User: What chemical problem does this site on the bacterial endoribonuclease YbeY pose?

Advisor: It mixes exposed strands and nonpolar patches with loops rich in arginine and aspartate, so a binder must cover greasy surface while satisfying polar groups nearby. Every structure and binding outcome here comes from computation, not measurement.

User: The target sequence is: MRVAVANRQRRVRVSAAALRRAALYALRAEGAPRDVELSIAVVDDVAIRALNRRYRGEDRATDVLAFPQAAPHGFSPGLRALGGGQGGVLGDVVLSAQRAAAQAAALGHSTARELALLVIHGVLHLLGYDDTTPAGARRMRARQEALLEALVRRRARPRRGRPRSDARGRRPTAQGAGRR

The starting binder is: IKELEKFPKDSPTHLVVALSLLKDGKLSEEEAKEVRELVEKAEKILDKRYGGGKEHKVYSSDDRQ

Backbone model:
């Protein structure tokens, strides 16, 4: 599995490693073929608005765009028998860092969490999830929430053996921006 | 220009990086000409692939029914 990240904006701090980790987590949890590839672009509102207008006909910024190229409709039995030997480009996920930060602030959670959610959303689309029908939307939302919860729980967990420190304010919260 | 090599030439990410490099204004005139040609080629492919309800639908978090 290969996830490549390009950050083409400087208004919002973004961890390319965290975005790559979220995408890889979603790919593995969904059982994607091991030789799949995808790209993540982090951009500003101007750039994502231009893409949204050009490819969706909506002249406004949005938080995420997913560009599927080849959805692996589940798994080819022949490829699995060959050890999953065919590399495939699933497509691209394009994020607005500005929209993610604004949405995170409005929802009362970290920009990093919002970006992870948007990455998971985009990856599920690249894997063939379709939320344009009510049933599809319910299925995709449920899976997206489960993946985000599991991912956030892994990142929020202290190192093994960390004592409970409720009233002491030890270390910035795991939910805080800049995990250090 | 090396960052472009990380991404498929027919991907939206490649296009975004190429457009960003042109806007930065740090390319030589010859480099900018090459990047503009890459942009033009990428846009043709992407317009055919994703444009106007073509082969592949582009999704956003706003598309829910």
């Amino acid at each position: 599995m290969r996830v490549a990240v390009a950050n083409r904006q400087r208004r919002v701090r973004v961890s390319a490693a965290a975005l790559r980790r979220a995408a890889l987590y979603a790919l593995r949890a969904e059982g994607a073929p091991r030789d799949v590839e995808l790209s993540i672009a982090v951009v500003d509102d101007v750039a994502i608005r231009a893409l949204n207008r050009r490819y969706r006909g909506e002249d406004r910024a949005t938080d995420v765009l997913a560009f599927p190229q080849a959805a692996p409709h589940g798994f080819s039995p022949g490829l699995r028998a060959l050890g999953g030997g065919q590399g495939g480009v699933l497509g691209d996920v394009v994020l607005s860092a500005q929209r993610a930060a604004a949405q995170a602030a409005a929802l009362g959670h970290s920009t990093a969490r919002e970006l992870a959610l948007l990455v998971i959303h985009g990856v599920l689309h690249l894997l063939g999830y379709d939320d344009t029908t009510p049933a599809g939307a319910r299925r995709m939302r449920a899976r997206q929430e489960a993946l985000l919860e599991a991912l956030v729980r892994r990142r929020a967990r202290p190192r093994r053996g960390r004592p409970r420190s409720d009233a002491r304010g030890r270390r910035p919260t795991a939910q805080g921006a800049g995990r250090r | 220009i090396k960052e472009l090599e990380k991404f498929p030439k027919d991907s939206p990410t490649h296009l975004v990086v190429a457009l960003s490099l042109l806007k930065d204004g740090k390319l030589s005139e010859e480099e900018a000409k090459e990047v503009r040609e890459l942009v033009e080629k990428a846009e043709k492919i992407l317009d055919k692939r994703y444009g106007g309800g073509k082969e592949h639908k582009v999704y956003s978090s706003d598309d829910r029914q």

What happens with the binder substitutions H56Y and R64S together? H56 lies against target Q69 and hydrogen-bonds to its backbone, while R64 grazes target H121 and D131.

Advisor: The pair is predicted to strengthen binding and becomes the incumbent, the best design so far. Y56 rests on target P68 and Q69, S64 hydrogen-bonds to target D131, and binder Q65 gains a backbone hydrogen bond with D131. Better anchoring of this loop may explain it, but neither substitution can be credited alone.

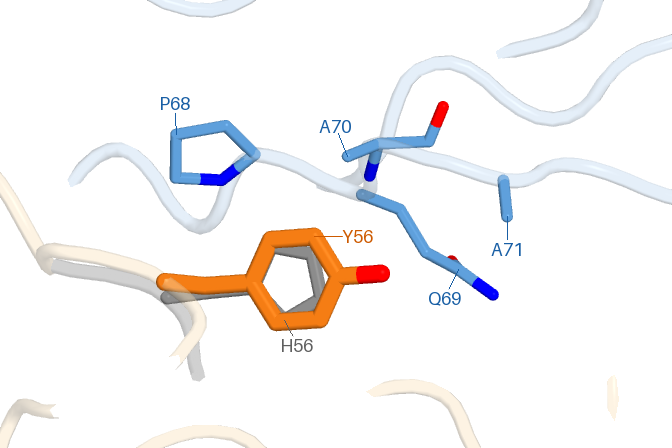
H56Y is shown near target P68, Q69 and A70, with the old side chain gray, the new one orange and target residues blue. Throughout, dashed lines are the polar contacts of just the one model drawn; only those that persist from model to model count as bonds in the text.

User: What about T13F in the binder's first helix? The threonine sits on target S39 and A41 and hydrogen-bonds to D92 through both backbone and side chain.

Advisor: This is predicted to weaken binding greatly. The ring reaches target A6 and I40, but both D92 bonds disappear and binder F7 loses most of its contacts. The bulk probably crowds that neighbor out.

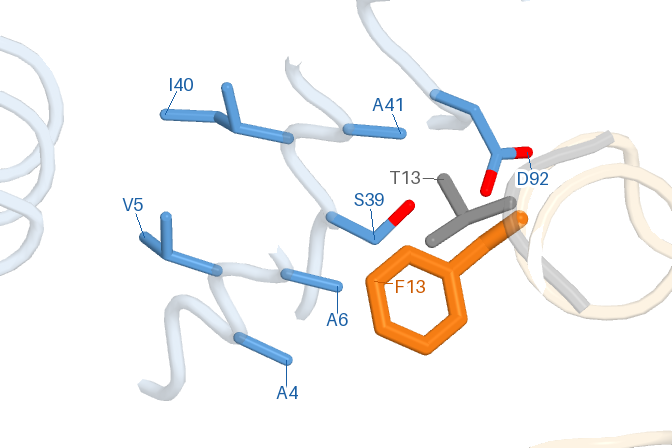
T13F is shown with target A6, S39, A41 and D92.

User: And K6D? This binder loop lysine makes a backbone hydrogen bond to target R2.

Advisor: The substitution is predicted to be helpful and joins the incumbent. The contact is unchanged, but replacing a positive charge with a negative one beside an arginine plausibly improves the electrostatics.

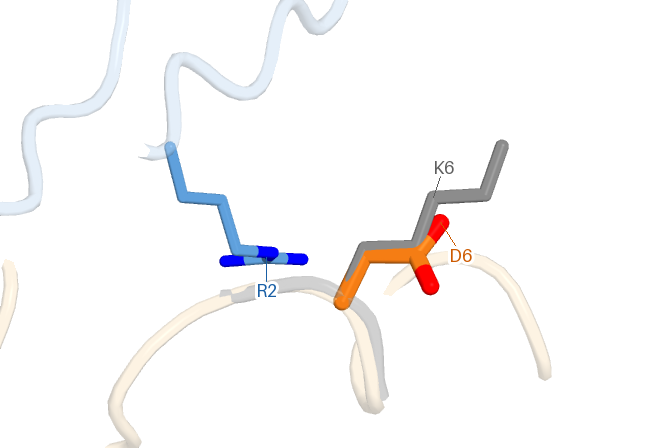
K6D is shown beside target R2.

User: Binder D63, in a loop, forms a salt bridge with target R56. How does D63E fare?

Advisor: It is predicted to weaken binding. Glutamate only brushes R56, suggesting that the extra methylene misplaces the carboxylate.

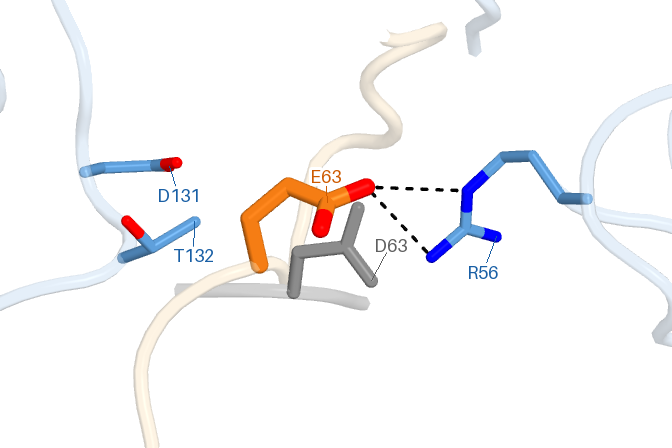
D63E is shown with target R56, D131 and T132.

User: What does F7L do? This binder loop phenylalanine covers target strand residues A4, V5, A6 and S39.

Advisor: The variant is predicted to be very harmful. Leucine keeps just a glancing contact with A4. These small residues likely offer a flat surface that suits a broad ring better than a branched chain.

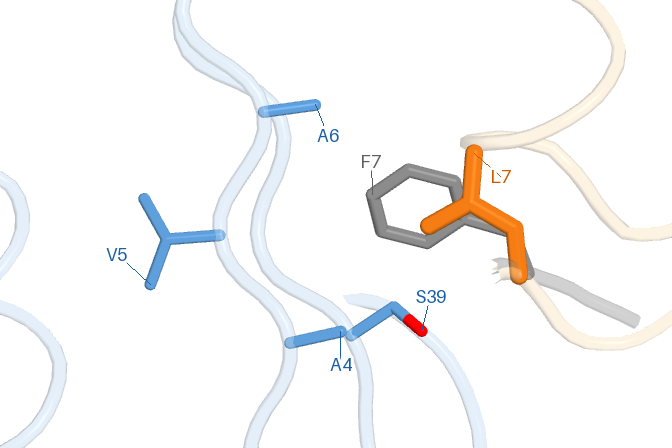
F7L is shown against target A4, V5, A6 and S39.

User: What about T13V, at the binder threonine that touches target S39, A41 and D92?

Advisor: Valine is predicted to strengthen binding, so the incumbent takes it on. It gives up the hydroxyl's hydrogen bond but keeps the backbone one, and nestles against target S39, I40, A41 and D92. Binder S11 also hydrogen-bonds to D92. Being threonine's size, valine probably adds nonpolar contact without crowding.

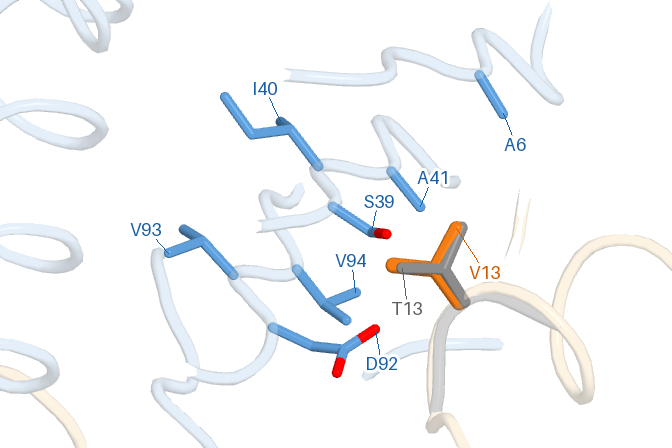
T13V is shown with target S39, I40, A41 and D92.

User: And F7V, replacing the binder ring that lies over target A4, V5, A6 and S39?

Advisor: This variant is predicted to weaken binding. Valine scarcely reaches A4 and S39, so it too seems unable to cover the patch. The contacts don't explain why it costs less than leucine.

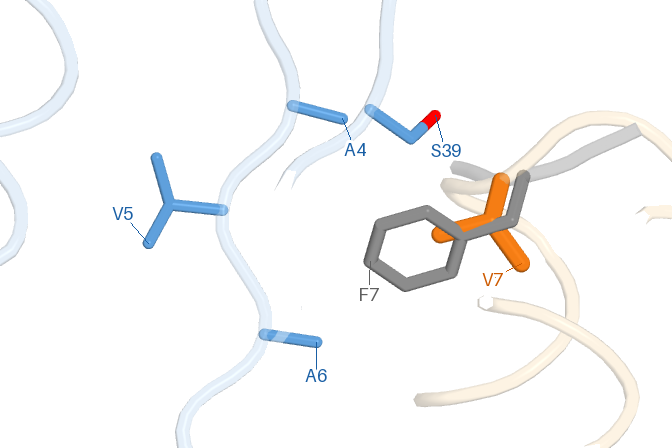
F7V is shown against target A4, V5, A6 and S39.

User: Binder D10 is a loop residue with no stable target contact. What does D10E do?

Advisor: It is predicted to be harmful. Glutamate finds no steady partner either. Elsewhere, binder V16 leaves target L51 and binder E3 pairs with target R8, but these shifts offer no clear explanation.

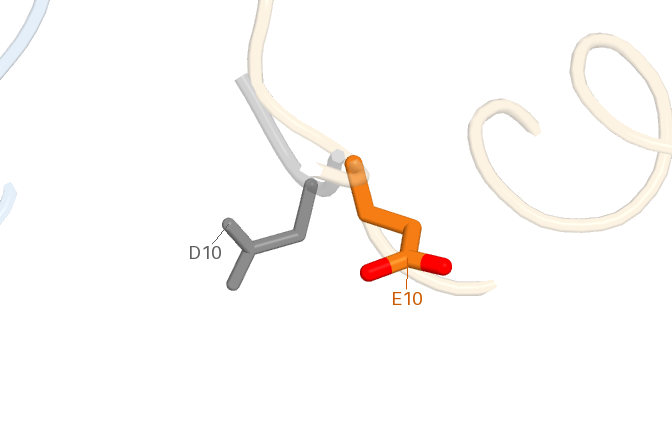
D10E is shown, with no target residue close enough to draw.

User: How about Y50H in the binder's second helix? The tyrosine lies against target Y55, F67 and P68 and hydrogen-bonds to the backbone of the last two.

Advisor: Histidine here is predicted to weaken binding. It still meets Y55 and F67 but loses P68 and both hydrogen bonds, probably because it cannot reach as far as tyrosine's hydroxyl.

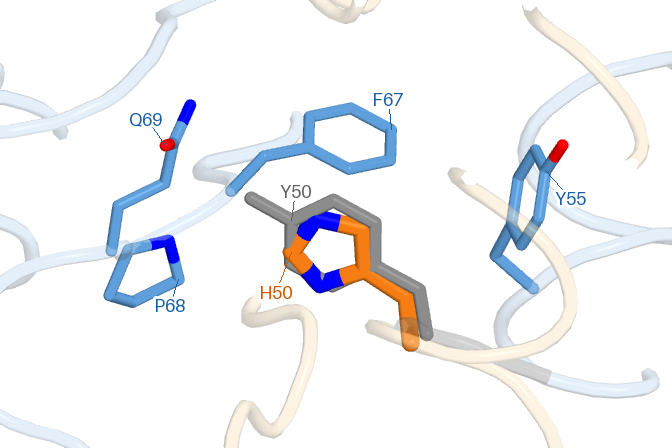
Y50H is shown with target Y55, F67 and P68.

User: And Y50M, at that same binder tyrosine among target Y55, F67 and P68?

Advisor: Methionine is predicted to weaken binding sharply. It also keeps only Y55 and F67, and binder D47 loses its hydrogen bond to Y55. Lacking the ring as well as the hydroxyl may be why it fares worse than histidine.

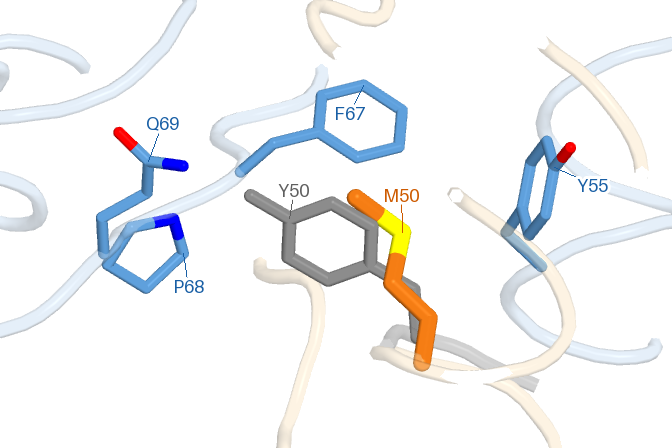
Y50M is shown with target Y55, F67 and P68.

User: Binder S60, in a loop, touches target R56 and hydrogen-bonds to target T62. What follows from S60D?

Advisor: The substitution is predicted to be harmful. Aspartate forms a salt bridge with R56, but sits near the negative target E58 and drops the T62 bond. Binder D62 also loses its links to target R60 and T62. One new ion pair apparently cannot pay for the disturbed network.

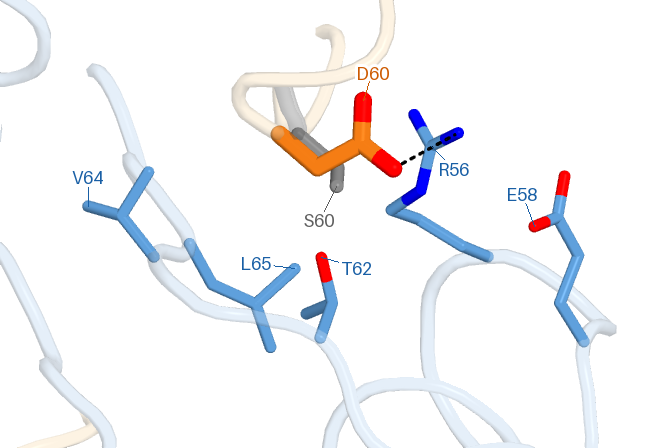
S60D is shown with target R56, E58 and T62.

User: What about V13Y with L21Y, both in the binder's first helix? V13 contacts target S39, I40, A41 and D92, while L21 grazes target R8.

Advisor: Together they are predicted to weaken binding severely. Y13 keeps its backbone bond to D92 but moves onto target A4, V5, A6 and S39, and binder F7 shifts toward target E37, L38 and V89. Y21 still hardly meets R8. The crowding resembles that with T13F, making Y13 the likelier cause, though this variant doesn't isolate it.

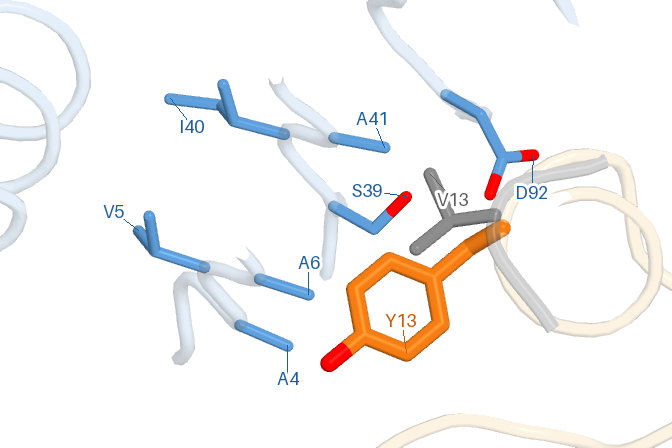
V13Y is shown with target A4, V5, A6, S39 and D92.

User: In the incumbent, binder D6 now has a salt bridge to target R2 as well as its backbone hydrogen bond. What does D6N do?

Advisor: It is predicted to weaken binding. Asparagine keeps the backbone bond and loses the salt bridge. Since the shapes are similar, the negative charge is probably what counts, which also fits K6D.

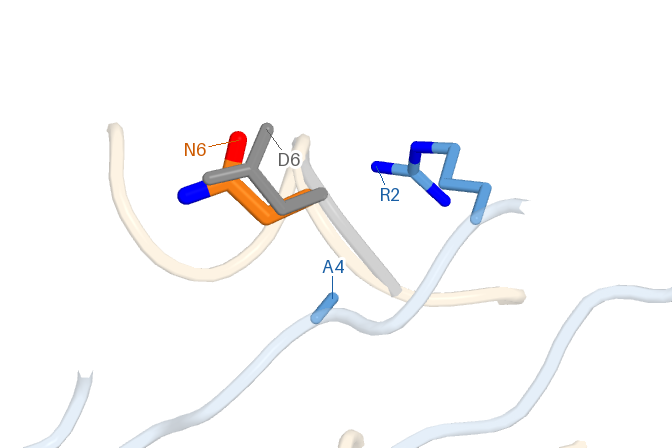
D6N is shown with target R2 and A4.

User: And the binder pair S20A and Y59R? S20, in the first helix, hydrogen-bonds to target R8. Y59, in a loop, pairs backbones with target A66 and rests on P68, H125 and D130.

Advisor: The combination is predicted to be very harmful. A20 touches R8 without the hydrogen bond. R59 keeps A66 and H125 and forms a salt bridge with D130, but leaves P68. Either the missing hydroxyl or the missing ring could be responsible, or both.

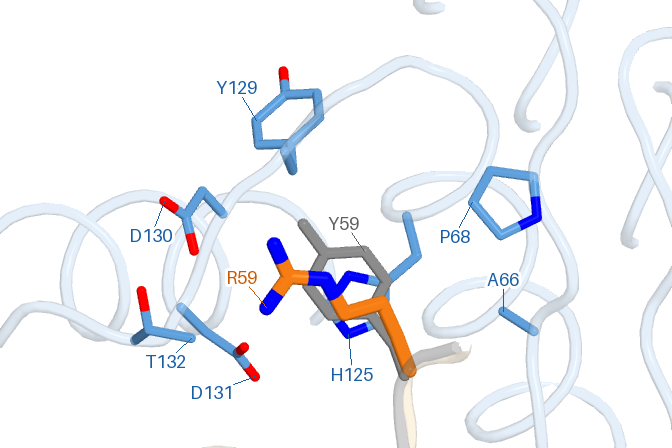
Y59R is shown with target A66, P68, H125 and D130.

User: What about S60K, at the binder serine that touches target R56 and bonds to T62?

Advisor: Lysine is predicted to weaken binding. It pairs with target E58 but brings positive charge close to R56. As with aspartate, the T62 bond goes, along with binder D62's salt bridge to target R60. Either charge meets a like charge here, which may favor small, neutral serine.

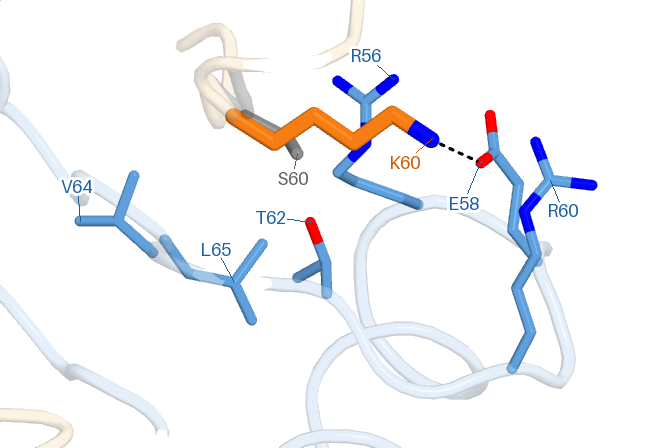
S60K is shown with target R56, E58, R60 and T62.

User: And D63Q, at the binder aspartate paired with target R56?

Advisor: This substitution is predicted to be harmful. Glutamine only skims target R56, D131 and T132, with no salt bridge. Taken with D63E, this suggests the position needs both a negative charge and a short side chain.

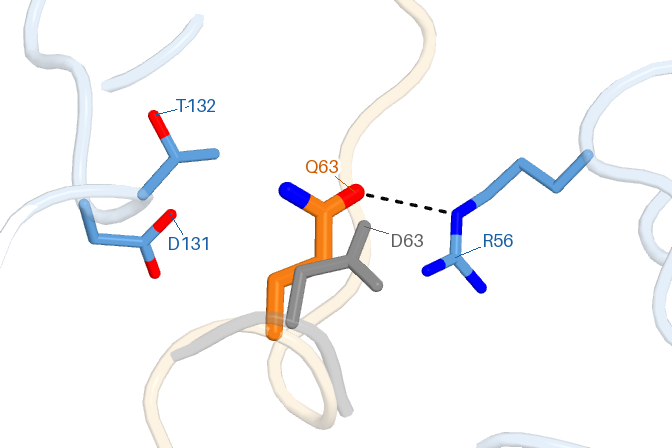
D63Q is shown with target R56, D131 and T132.

User: Which design is best overall, and what does this target want?

Advisor: The best carries K6D, T13V, H56Y and R64S. It is predicted to bind far more strongly than the start, with a confidently modelled interface.

Its sequence is: IKELEDFPKDSPVHLVVALSLLKDGKLSEEEAKEVRELVEKAEKILDKRYGGGKEYKVYSSDDSQ

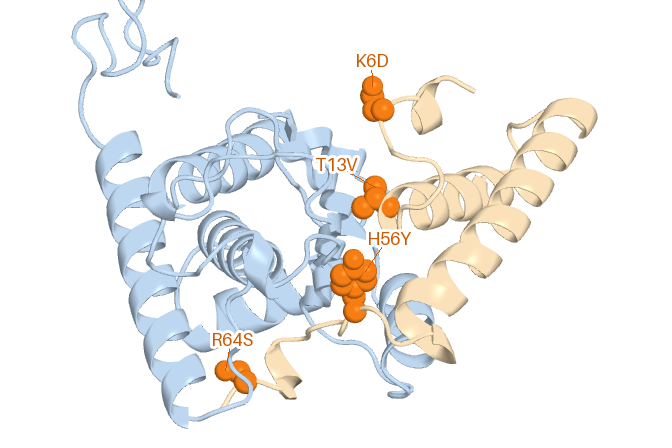
The whole final complex is shown with the target pale blue, the binder pale orange and side chains that differ from the start as orange spheres.

Advisor: On the target's strands, the predictions favor phenylalanine at binder position 7, compact valine at 13 and aspartate at 6, facing target R2. They favor tyrosine at binder position 50, whose ring meets target Y55, F67 and P68 while its hydroxyl reaches the backbone. Around target R56, they prefer neutral serine at binder position 60 and short, acidic aspartate at 63.

Binder Y56 with S64, and S20 with Y59, are supported only as pairs. Salt bridges from binder D24 to target R8, and from binder E43 and D47 to target R54, also span the modelled interface but are untested.

The predictions argue against aromatic bulk at binder position 13, replacing the rings at 7 or 50, lengthening the aspartates at 10 or 63, neutralizing those at 6 or 63, and placing either charge at 60.